# Mutating a minibinder against a YbhB/YbcL family protein

The target is a YbhB/YbcL family Raf kinase inhibitor-like protein from Actinomycetota.

Target sequence: MDLSSTSITPGSYIAMTHAEPGVGGQNISPELSWTPGPEGTASYTITCFDPDAPTGSGWWHWVVTDIPAEVTSLAEGADLPDGARSWTNDYGYSGWGGPWPPPGPAHHYEFRVFAVGVPRLDVPDDASCASARLTLSFNTLAEAGFTALFANPAS

Starting binder sequence: SYATDEELDNMTLEELRKEVKRYGKKNEKHRKQTLQRIDRLQKMKKSGKDPEAYAMLLEMLVERIKALFKMYGK

Computed backbone of the complex, before any changes:
């Protein structure tokens, strides 16, 4: 199982196009593609998490759960497939919230795909991203990911 | 014209909501996201449970609005 992107080269910097409007970006979600999970995969989950945010708990930029098992990509800026749930990011709105780190060293943005053994996670729609991630950990058959960078241009 | 940065810094959440609703159609995605943030902040304010998180998220909301006005507010 592998995760790739035509929008983001793993290990490279995320383009301003995808950054949060607070830093001057367009807030367009990146394209993501993955190879199929193992036998028993019933859905996929996509996450983007910044562990470097000075919150003690990181920053959830994107969580999409319950992606149908026949879906193995998300187009740049696309609406989510039917059945998928979009979660409230740590900025406080649903869906992709792009990078907006404070001026200083670049932050790491961890993109992950999870092959999930159930078609829908048993977690309420109003739960936190962290709670969804916890439930995800009990249902994951495989995962893959890459890390990318972003630094505030004011650095 | 849009509110100045100083005016925005002194607005209530309801005043900010009114300013955000003035966005044109080309800003509709960003307007919807900003309104969701305001809704979340109103709930946080009513609960009173996390005043430091509220203050930080409010500051980020205002900075996002300033940036959006500079990008799309003409």
């Amino acid at each position: 199982m592998d995760l790739s992107s035509t929008s983001i080269t793993p290990g490279s910097y995320i383009a301003m196009t995808h950054a949060e409007p607070g830093v001057g970006g367009q807030n367009i979600s990146p394209e993501l593609s993955w190879t199929p999970g193992p036998e028993g995969t019933a859905s996929y989950t996509i996450t983007c998490f910044d562990p470097d945010a000075p919150t003690g708990s990181g920053w959830w930029h994107w969580v999409v759960t319950d992606i149908p098992a026949e879906v193995t990509s998300l187009a740049e800026g696309a609406d989510l497939p039917d059945g998928a749930r979009s979660w409230t990011n740590d900025y406080g709105y649903s869906g992709w919230g792009g990078p907006w780190p404070p001026p200083g060293p670049a932050h790491h943005y961890e993109f992950r795909v999870f092959a999930v053994g159930v078609p829908r996670l048993d977690v309420p729609d109003d739960a936190s991203c962290a709670s969804a991630r916890l439930t995800l950990s009990f249902n994951t058959l495989a995962e893959a990911g890459f890390t990318a960078l972003f630094a505030n241009p004011a650095s | 014209s849009y509110a100045t940065d100083e005016e925005l810094d002194n607005m209530t959440l309801e005043e900010l909501r009114k300013e955000v609703k003035r966005y044109g159609k080309k800003n509709e995605k960003h307007r919807k996201q900003t309104l969701q943030r305001i809704d979340r902040l109103q709930k946080m304010k009513k609960s009173g449970k996390d005043p430091e998180a509220y203050a930080m998220l409010l500051e980020m909301l205002v900075e996002r609005i300033k940036a959006l006005f500079k990008m799309y507010g003409k």

Every structure and binding outcome here comes from prediction, not measurement.

## Q36T

Q: Does Q36T give the starting binder better predicted affinity?

A: No, far poorer. Binder Q36, in helix 3, lies against target Y93 and hydrogen-bonds to the S94 backbone. Short, branched threonine probably cannot reach as far, though the design has no reliable pose to confirm this. The starting binder remains the current lead.

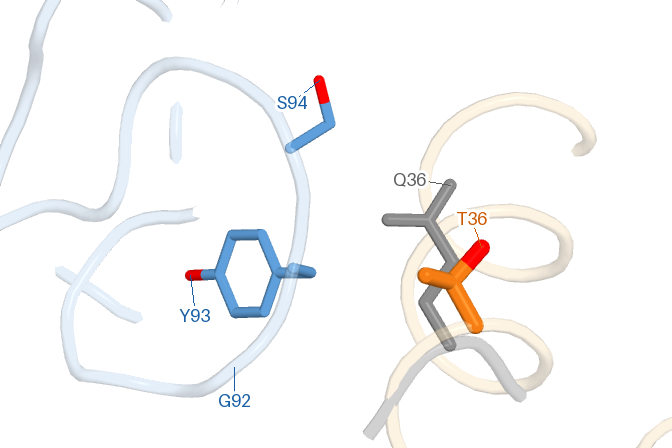
Q36T beside target G92, Y93 and S94, with the old side chain gray, the new one orange and target residues blue. Each close-up shows one of several predicted models, with close polar atoms joined by dashes; the description keeps to bonds found in a majority of the models.

## Q33S and M60Y

Q: Is the predicted effect of Q33S with M60Y on affinity enhancing, neutral or detrimental?

A: Strongly detrimental. In the current lead, Q33 hydrogen-bonds to target N27 and touches Y93, while binder M60, in helix 4, nestles among target W59, Y91 and W100. Serine may be too short or tyrosine too bulky, but the design cannot be placed with confidence.

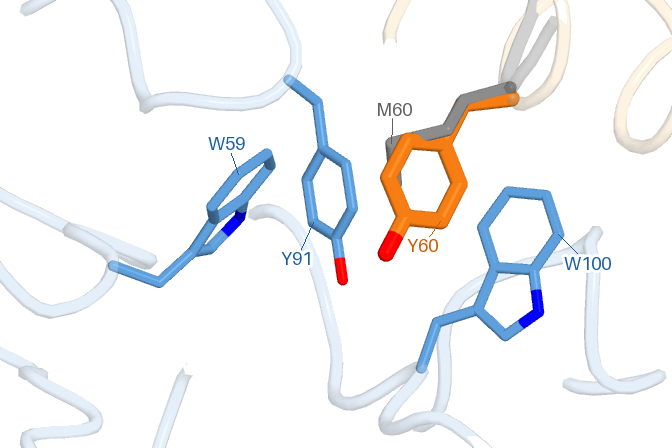
M60Y with target W59, Y91 and W100.

## Q33L and M71L

Q: Is predicted binding impaired by Q33L with M71L?

A: Yes, severely. Leucine cannot make the side-chain hydrogen bond to target N27, and it may fit target P21 and G24 less well than flexible binder M71 does. No dependable pose emerges, and either mutation could be responsible.

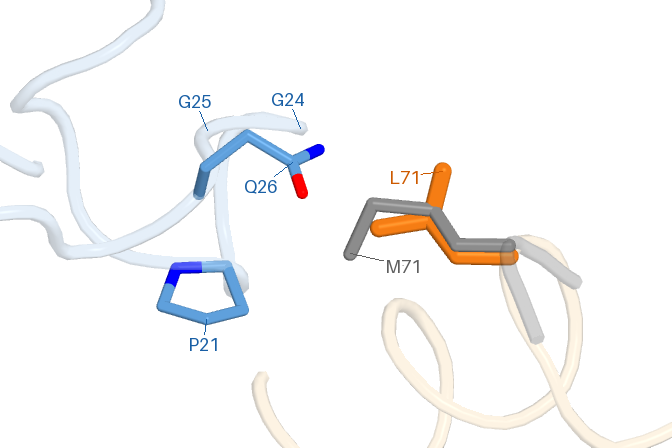
M71L with target P21, G24, G25 and Q26.

## Q36R and M71F

Q: Do Q36R and M71F improve the modelled fit to the target?

A: No, predicted binding worsens greatly. Both add bulk, arginine near target Y93 and S94, phenylalanine near target P21 and G24. Crowding is plausible, although the new arrangement is uncertain.

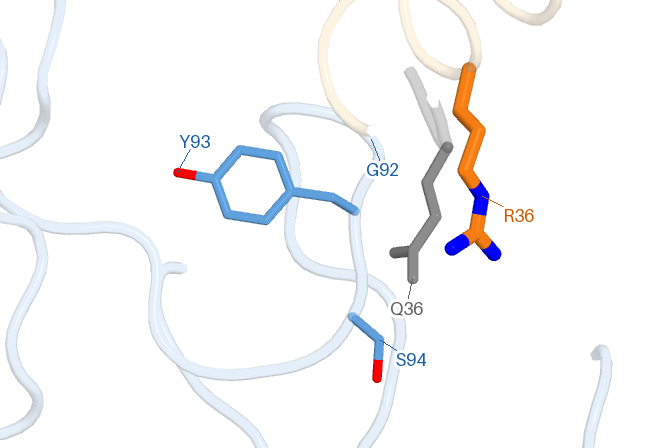
Q36R with target G92, Y93 and S94.

## Q33I

Q: Which is predicted to bind more tightly, the Q33I design or the current lead?

A: The current lead. Isoleucine lacks the amide that bonds to target N27, and the design finds no convincing pose. Together with the serine and leucine designs, this suggests the position needs both reach and polarity.

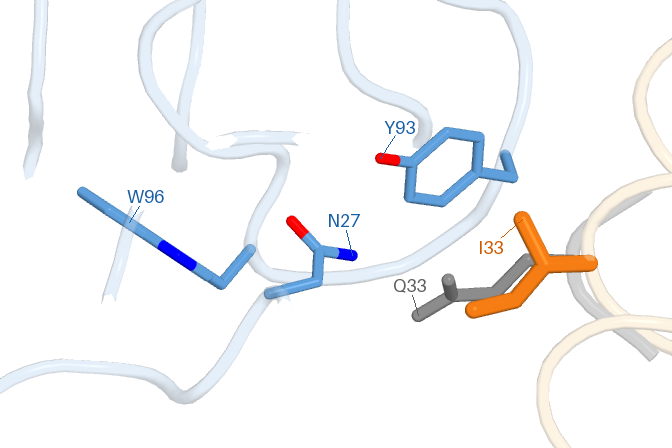
Q33I with target N27, Y93 and W96.

## Q36K and A67V

Q: How do Q36K and A67V affect predicted binding strength?

A: It decreases sharply. Lysine replaces the neutral amide at target S94, and valine enlarges the binder residue facing target G22. With no trustworthy pose the cause is unresolved, but every replacement of binder Q36 so far accompanies a large loss.

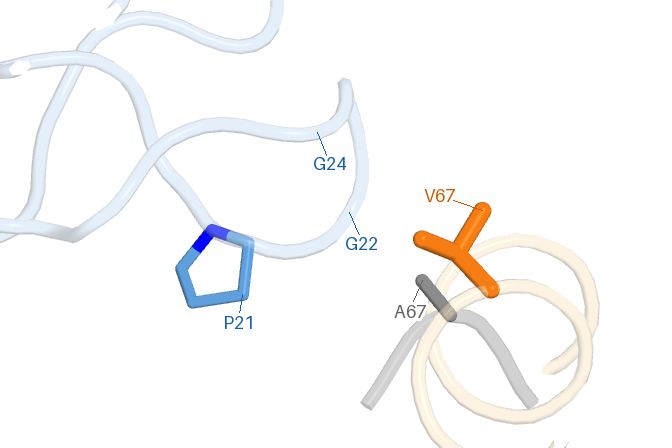
A67V with target P21, G22 and G24.

## R37Y and E63D

Q: Do R37Y and E63D give better predicted affinity than the current lead has?

A: No, about equal, so neither is kept. Binder R37 forms a salt bridge with target E20, bonds to the Y91 backbone and lies along Y91, G92 and Y93. Tyrosine retains only the packing against Y91, and binder R64 loses its hydrogen bond to target Y93. Binder R40 may compensate by touching target Y91 and bonding to the D90 and Y91 backbones. Binder D63 still meets target W100.

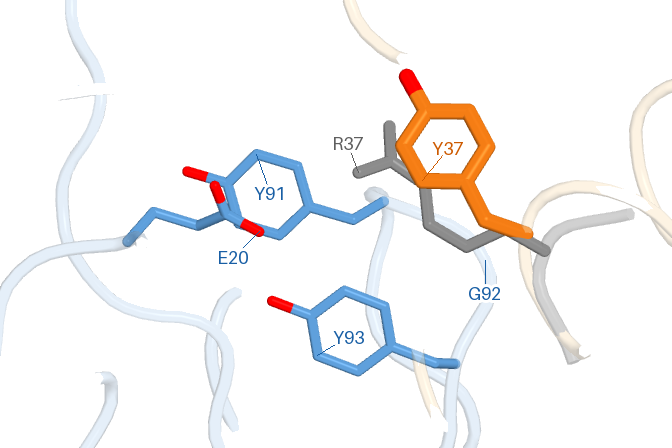
R37Y with target E20, Y91, G92 and Y93.

## M60N and R64K

Q: Is M60N with R64K enhancing, neutral or detrimental to computed affinity?

A: Highly detrimental. Polar asparagine probably suits the target's aromatic W59, Y91 and W100 poorly. Binder R64 pairs with target E20, rests on P21 and bonds to Y93; lysine keeps its charge but lacks its broad guanidinium group. The pose is unreliable, and the effects cannot be separated.

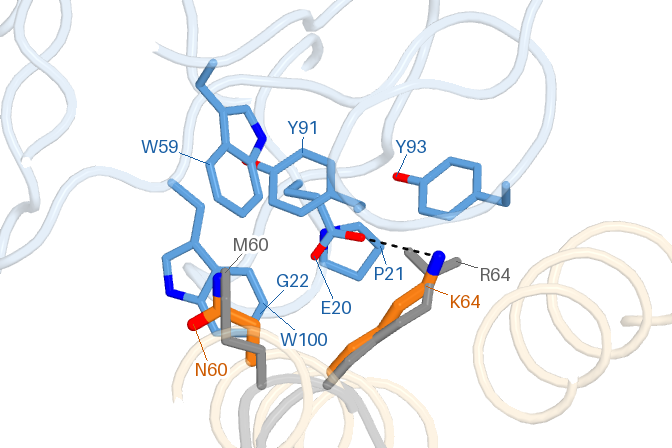
R64K and M60N with target E20, P21, W59, Y91, Y93 and W100.

## K29R and H30L

Q: Is predicted binding impaired by K29R with H30L?

A: Not at all; it is enhanced, and this design becomes the current lead. Binder K29 bonds to the target's N27 backbone, and arginine reaches the Q26 backbone as well. Binder H30 only grazes the target, whereas leucine settles against the nonpolar ring of target P21, which binder M71 stops contacting. Either mutation, or both, may supply the gain.

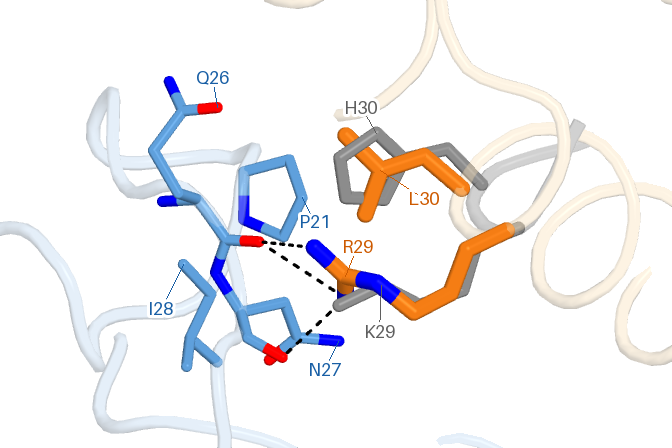
K29R and H30L with target P21, Q26, N27 and I28.

## R29L and R64Y

Q: Do R29L and R64Y improve modelled complementarity?

A: No, predicted binding is much worse. Leucine cannot donate side-chain hydrogen bonds to the target's Q26 and N27 backbones, and tyrosine cannot form a salt bridge with target E20. Either loss might explain why no credible complex emerges.

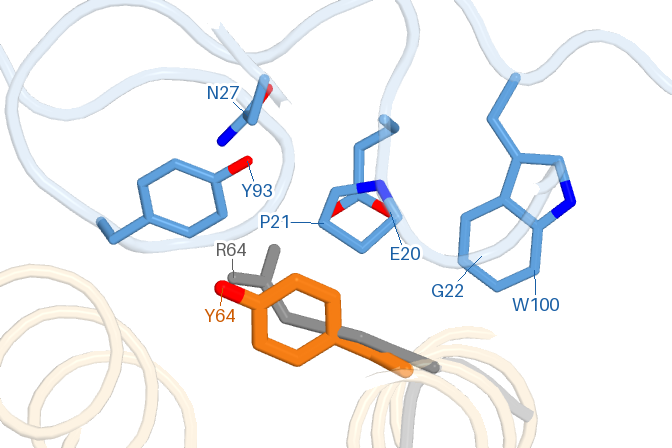
R64Y with target E20, P21, Y93 and W100.

## G24F

Q: Which is expected to bind more tightly, the G24F design or the current lead?

A: The current lead, by far. Binder G24 sits in a loop without lasting target contact, so contacts do not explain the loss or the mutant's uncertain pose. Glycine may permit a backbone turn that phenylalanine resists.

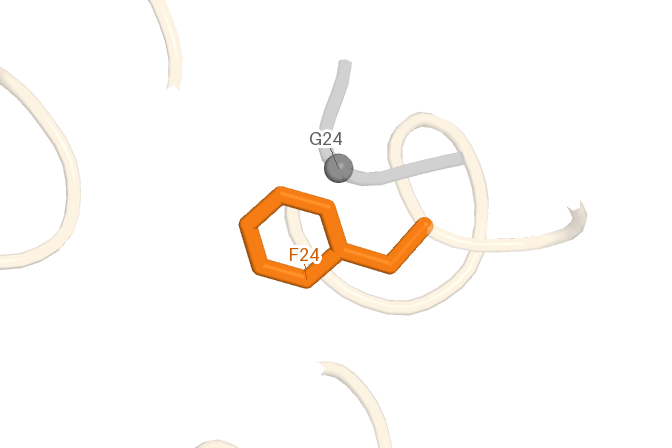
Binder G24F, with no target residue close enough to draw.

## Y54F

Q: What does Y54F do to predicted binding strength?

A: It leaves it essentially unaffected. Neither ring steadily contacts the target from this helix 4 position, so the hydroxyl appears dispensable. The current lead keeps Y54.

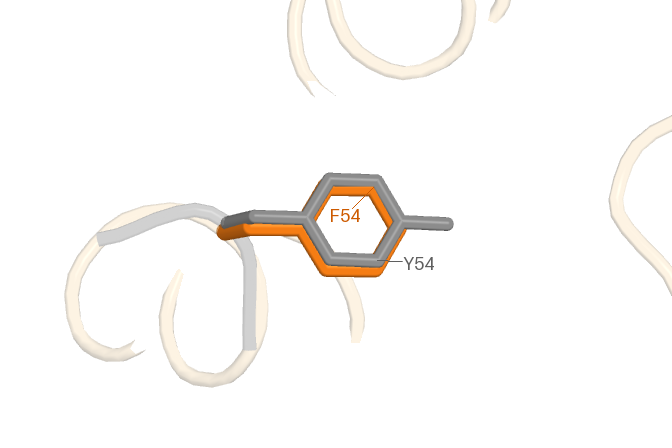
Y54F, with no target residue close enough to draw.

## R40Y and A67M

Q: Do R40Y and A67M give better predicted affinity than the current lead has?

A: Yes, and both are carried forward. Binder R40 touches target G92, and tyrosine covers T88 too. Binder A67 meets target G22, and methionine extends to P21 and G24. Elsewhere, binder L57 now reaches target W59, and binder Y72 bonds to target Q26. Broader packing probably helps, though neither mutation is tested alone.

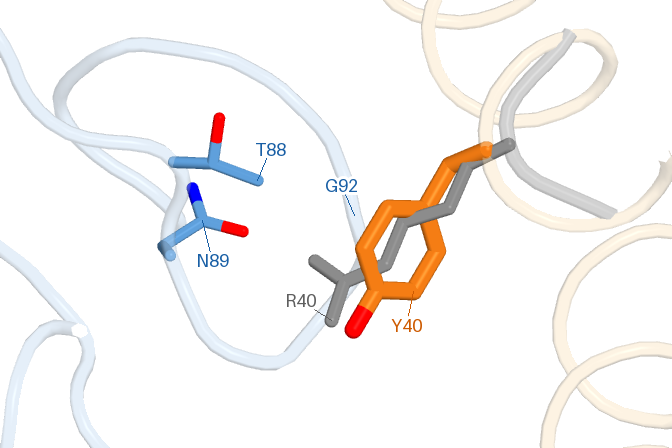
R40Y with target T88, N89 and G92.

## M71L

Q: Is the predicted effect of M71L alone enhancing, neutral or detrimental?

A: Detrimental. Binder M71 rests against target G24, which the shorter leucine scarcely reaches. Binder M67 also loses target G22, and binder Y72 its bond to target Q26. Methionine's length seems to keep this end of helix 4 seated.

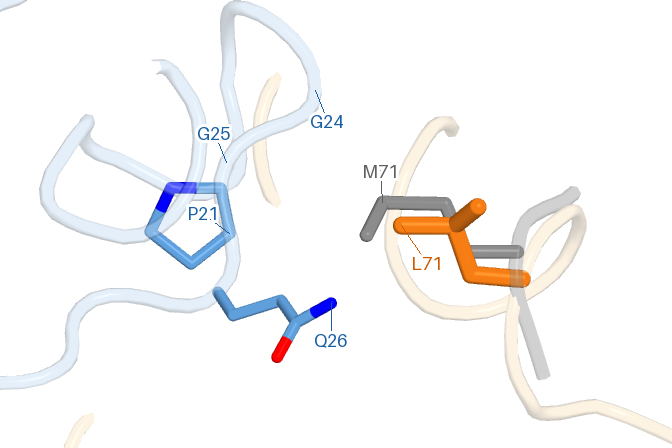
M71L with target P21, G24, G25 and Q26.

## E63N and R64H

Q: Is computed binding impaired by E63N with R64H?

A: Yes, badly. Binder N63 still touches target W100. Binder H64 contacts target P21 and W100, but trades the E20 salt bridge for a hydrogen bond and no longer bonds to Y93. Binder Y72 also loses its bond to target Q26. Losing arginine's charge and reach is a likely cause, though E63N may contribute.

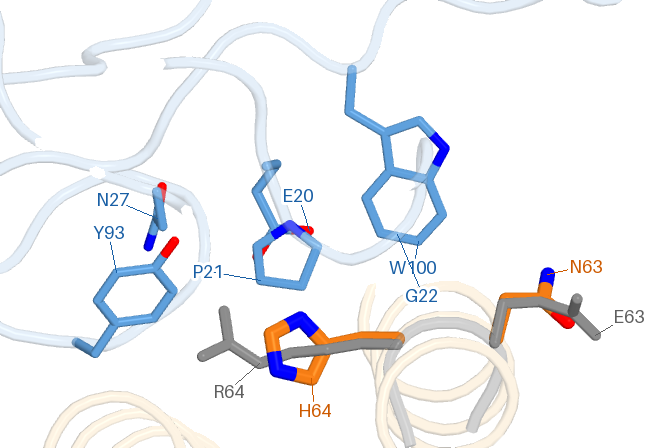
R64H and E63N with target E20, P21, Y93 and W100.

## L30N and L57M

Q: Do L30N and L57M improve the modelled fit at the interface?

A: No, predicted binding worsens. Polar binder N30 only brushes target P21, where leucine packs. Binder residue 57 shifts from target W59 to Y91, and binder M56 loses W59 too. Binder R64 gains packing against target E20 but loses its Y93 hydrogen bond. Reduced nonpolar contact at either site could explain the decline.

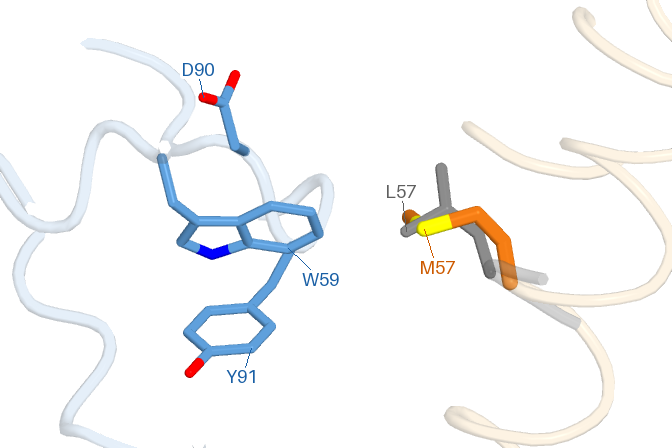
L57M with target W59, D90 and Y91.

## R29N

Q: Which has tighter predicted binding, the R29N design or the current lead?

A: The current lead, by a wide margin. Binder R29 bonds to the target's Q26 and N27 backbones, while asparagine makes no persistent contact. Polarity without length is apparently not enough.

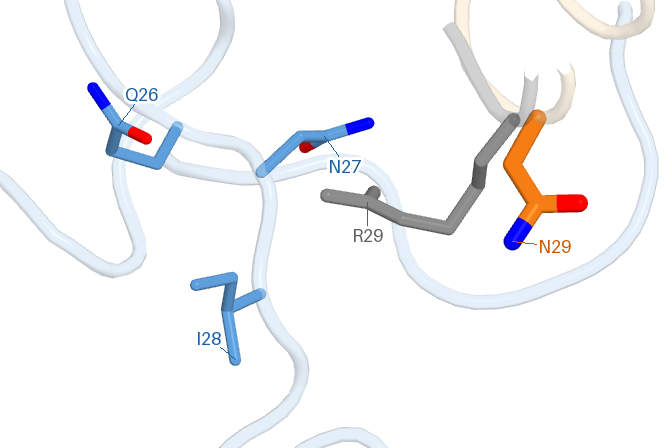
R29N with target Q26, N27 and I28.

## R37M

Q: What is the impact of R37M on predicted binding strength?

A: It increases greatly, making this design the current lead. Methionine keeps the packing against target Y93 while giving up the E20 salt bridge and the Y91 contacts, and binder L57 now reaches target Y91. Contacts alone do not explain so large a gain. Since binder R64 already pairs with target E20, another arginine may cost more to strip of water than it returns. Tyrosine, roughly neutral earlier alongside E63D, also removes the charge but misses target Y93.

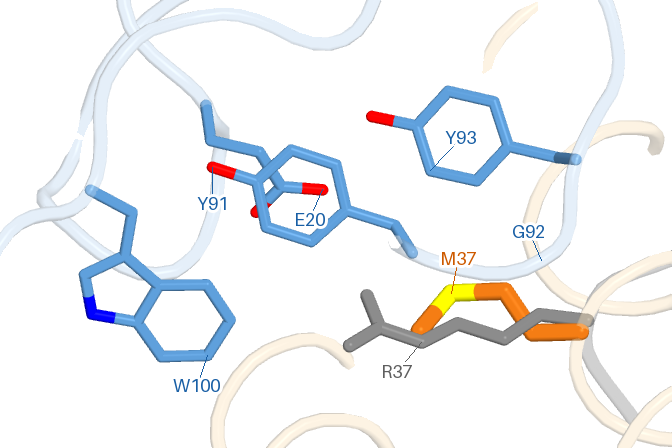
R37M with target E20, Y91, G92, Y93 and W100.

## Q36L and M37D

Q: Do Q36L and M37D give better predicted affinity than the current lead has?

A: No, far poorer. Leucine cannot keep glutamine's bond to target S94, and aspartate replaces packing against target Y93 with a negative charge near E20. Both explanations are tentative, since the design has no reliable placement.

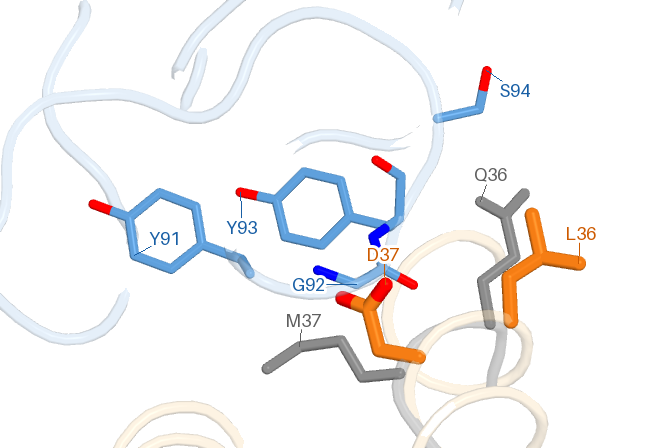
M37D and Q36L laid onto the earlier design's pose, with target Y91, G92, Y93 and S94.

## The final design and what the target wants

The best design overall carries K29R, H30L, R37M, R40Y and A67M, and is predicted to bind far better than the start.

Final sequence: SYATDEELDNMTLEELRKEVKRYGKKNERLRKQTLQMIDYLQKMKKSGKDPEAYAMLLEMLVERIKMLFKMYGK

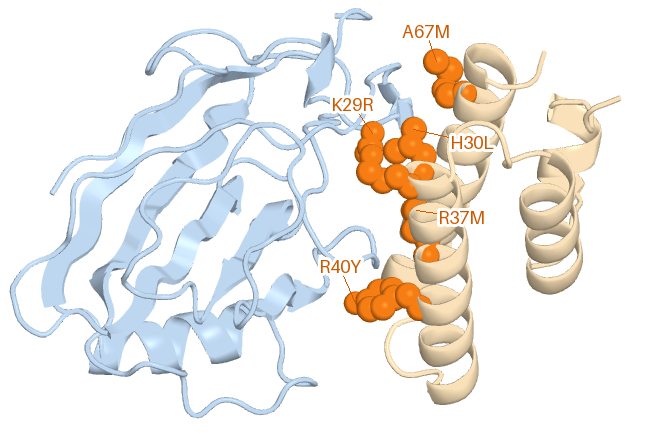
The whole final complex, with the target pale blue, the binder pale orange and side chains that differ from the start as orange spheres.

On binder helix 3, the predictions favor long hydrogen-bonding side chains: R29 for the target's Q26 and N27 backbones, Q33 for target N27, and Q36 for the target's S94 backbone. Around these they favor packing residues, with L30 on target P21, M37 on target Y93, and Y40 over target T88 and G92.

On binder helix 4, they favor nonpolar M56, L57 and M60 against the target's aromatic patch of W59, Y91 and W100, with binder E63 alongside. Binder R64 supplies the salt bridge to target E20, while binder M67, L68 and M71 cover target G22, P21 and G24. Support for binder L30, Y40, M60, R64 and M67 comes only from paired mutations.

The predictions disfavor shortening binder residue 29 or 71, replacing Q33, Q36 or R64, and putting a bulky ring at the binder's loop G24. They also suggest that a salt bridge is not always worth keeping: at binder position 37, uncharged methionine is strongly preferred to arginine.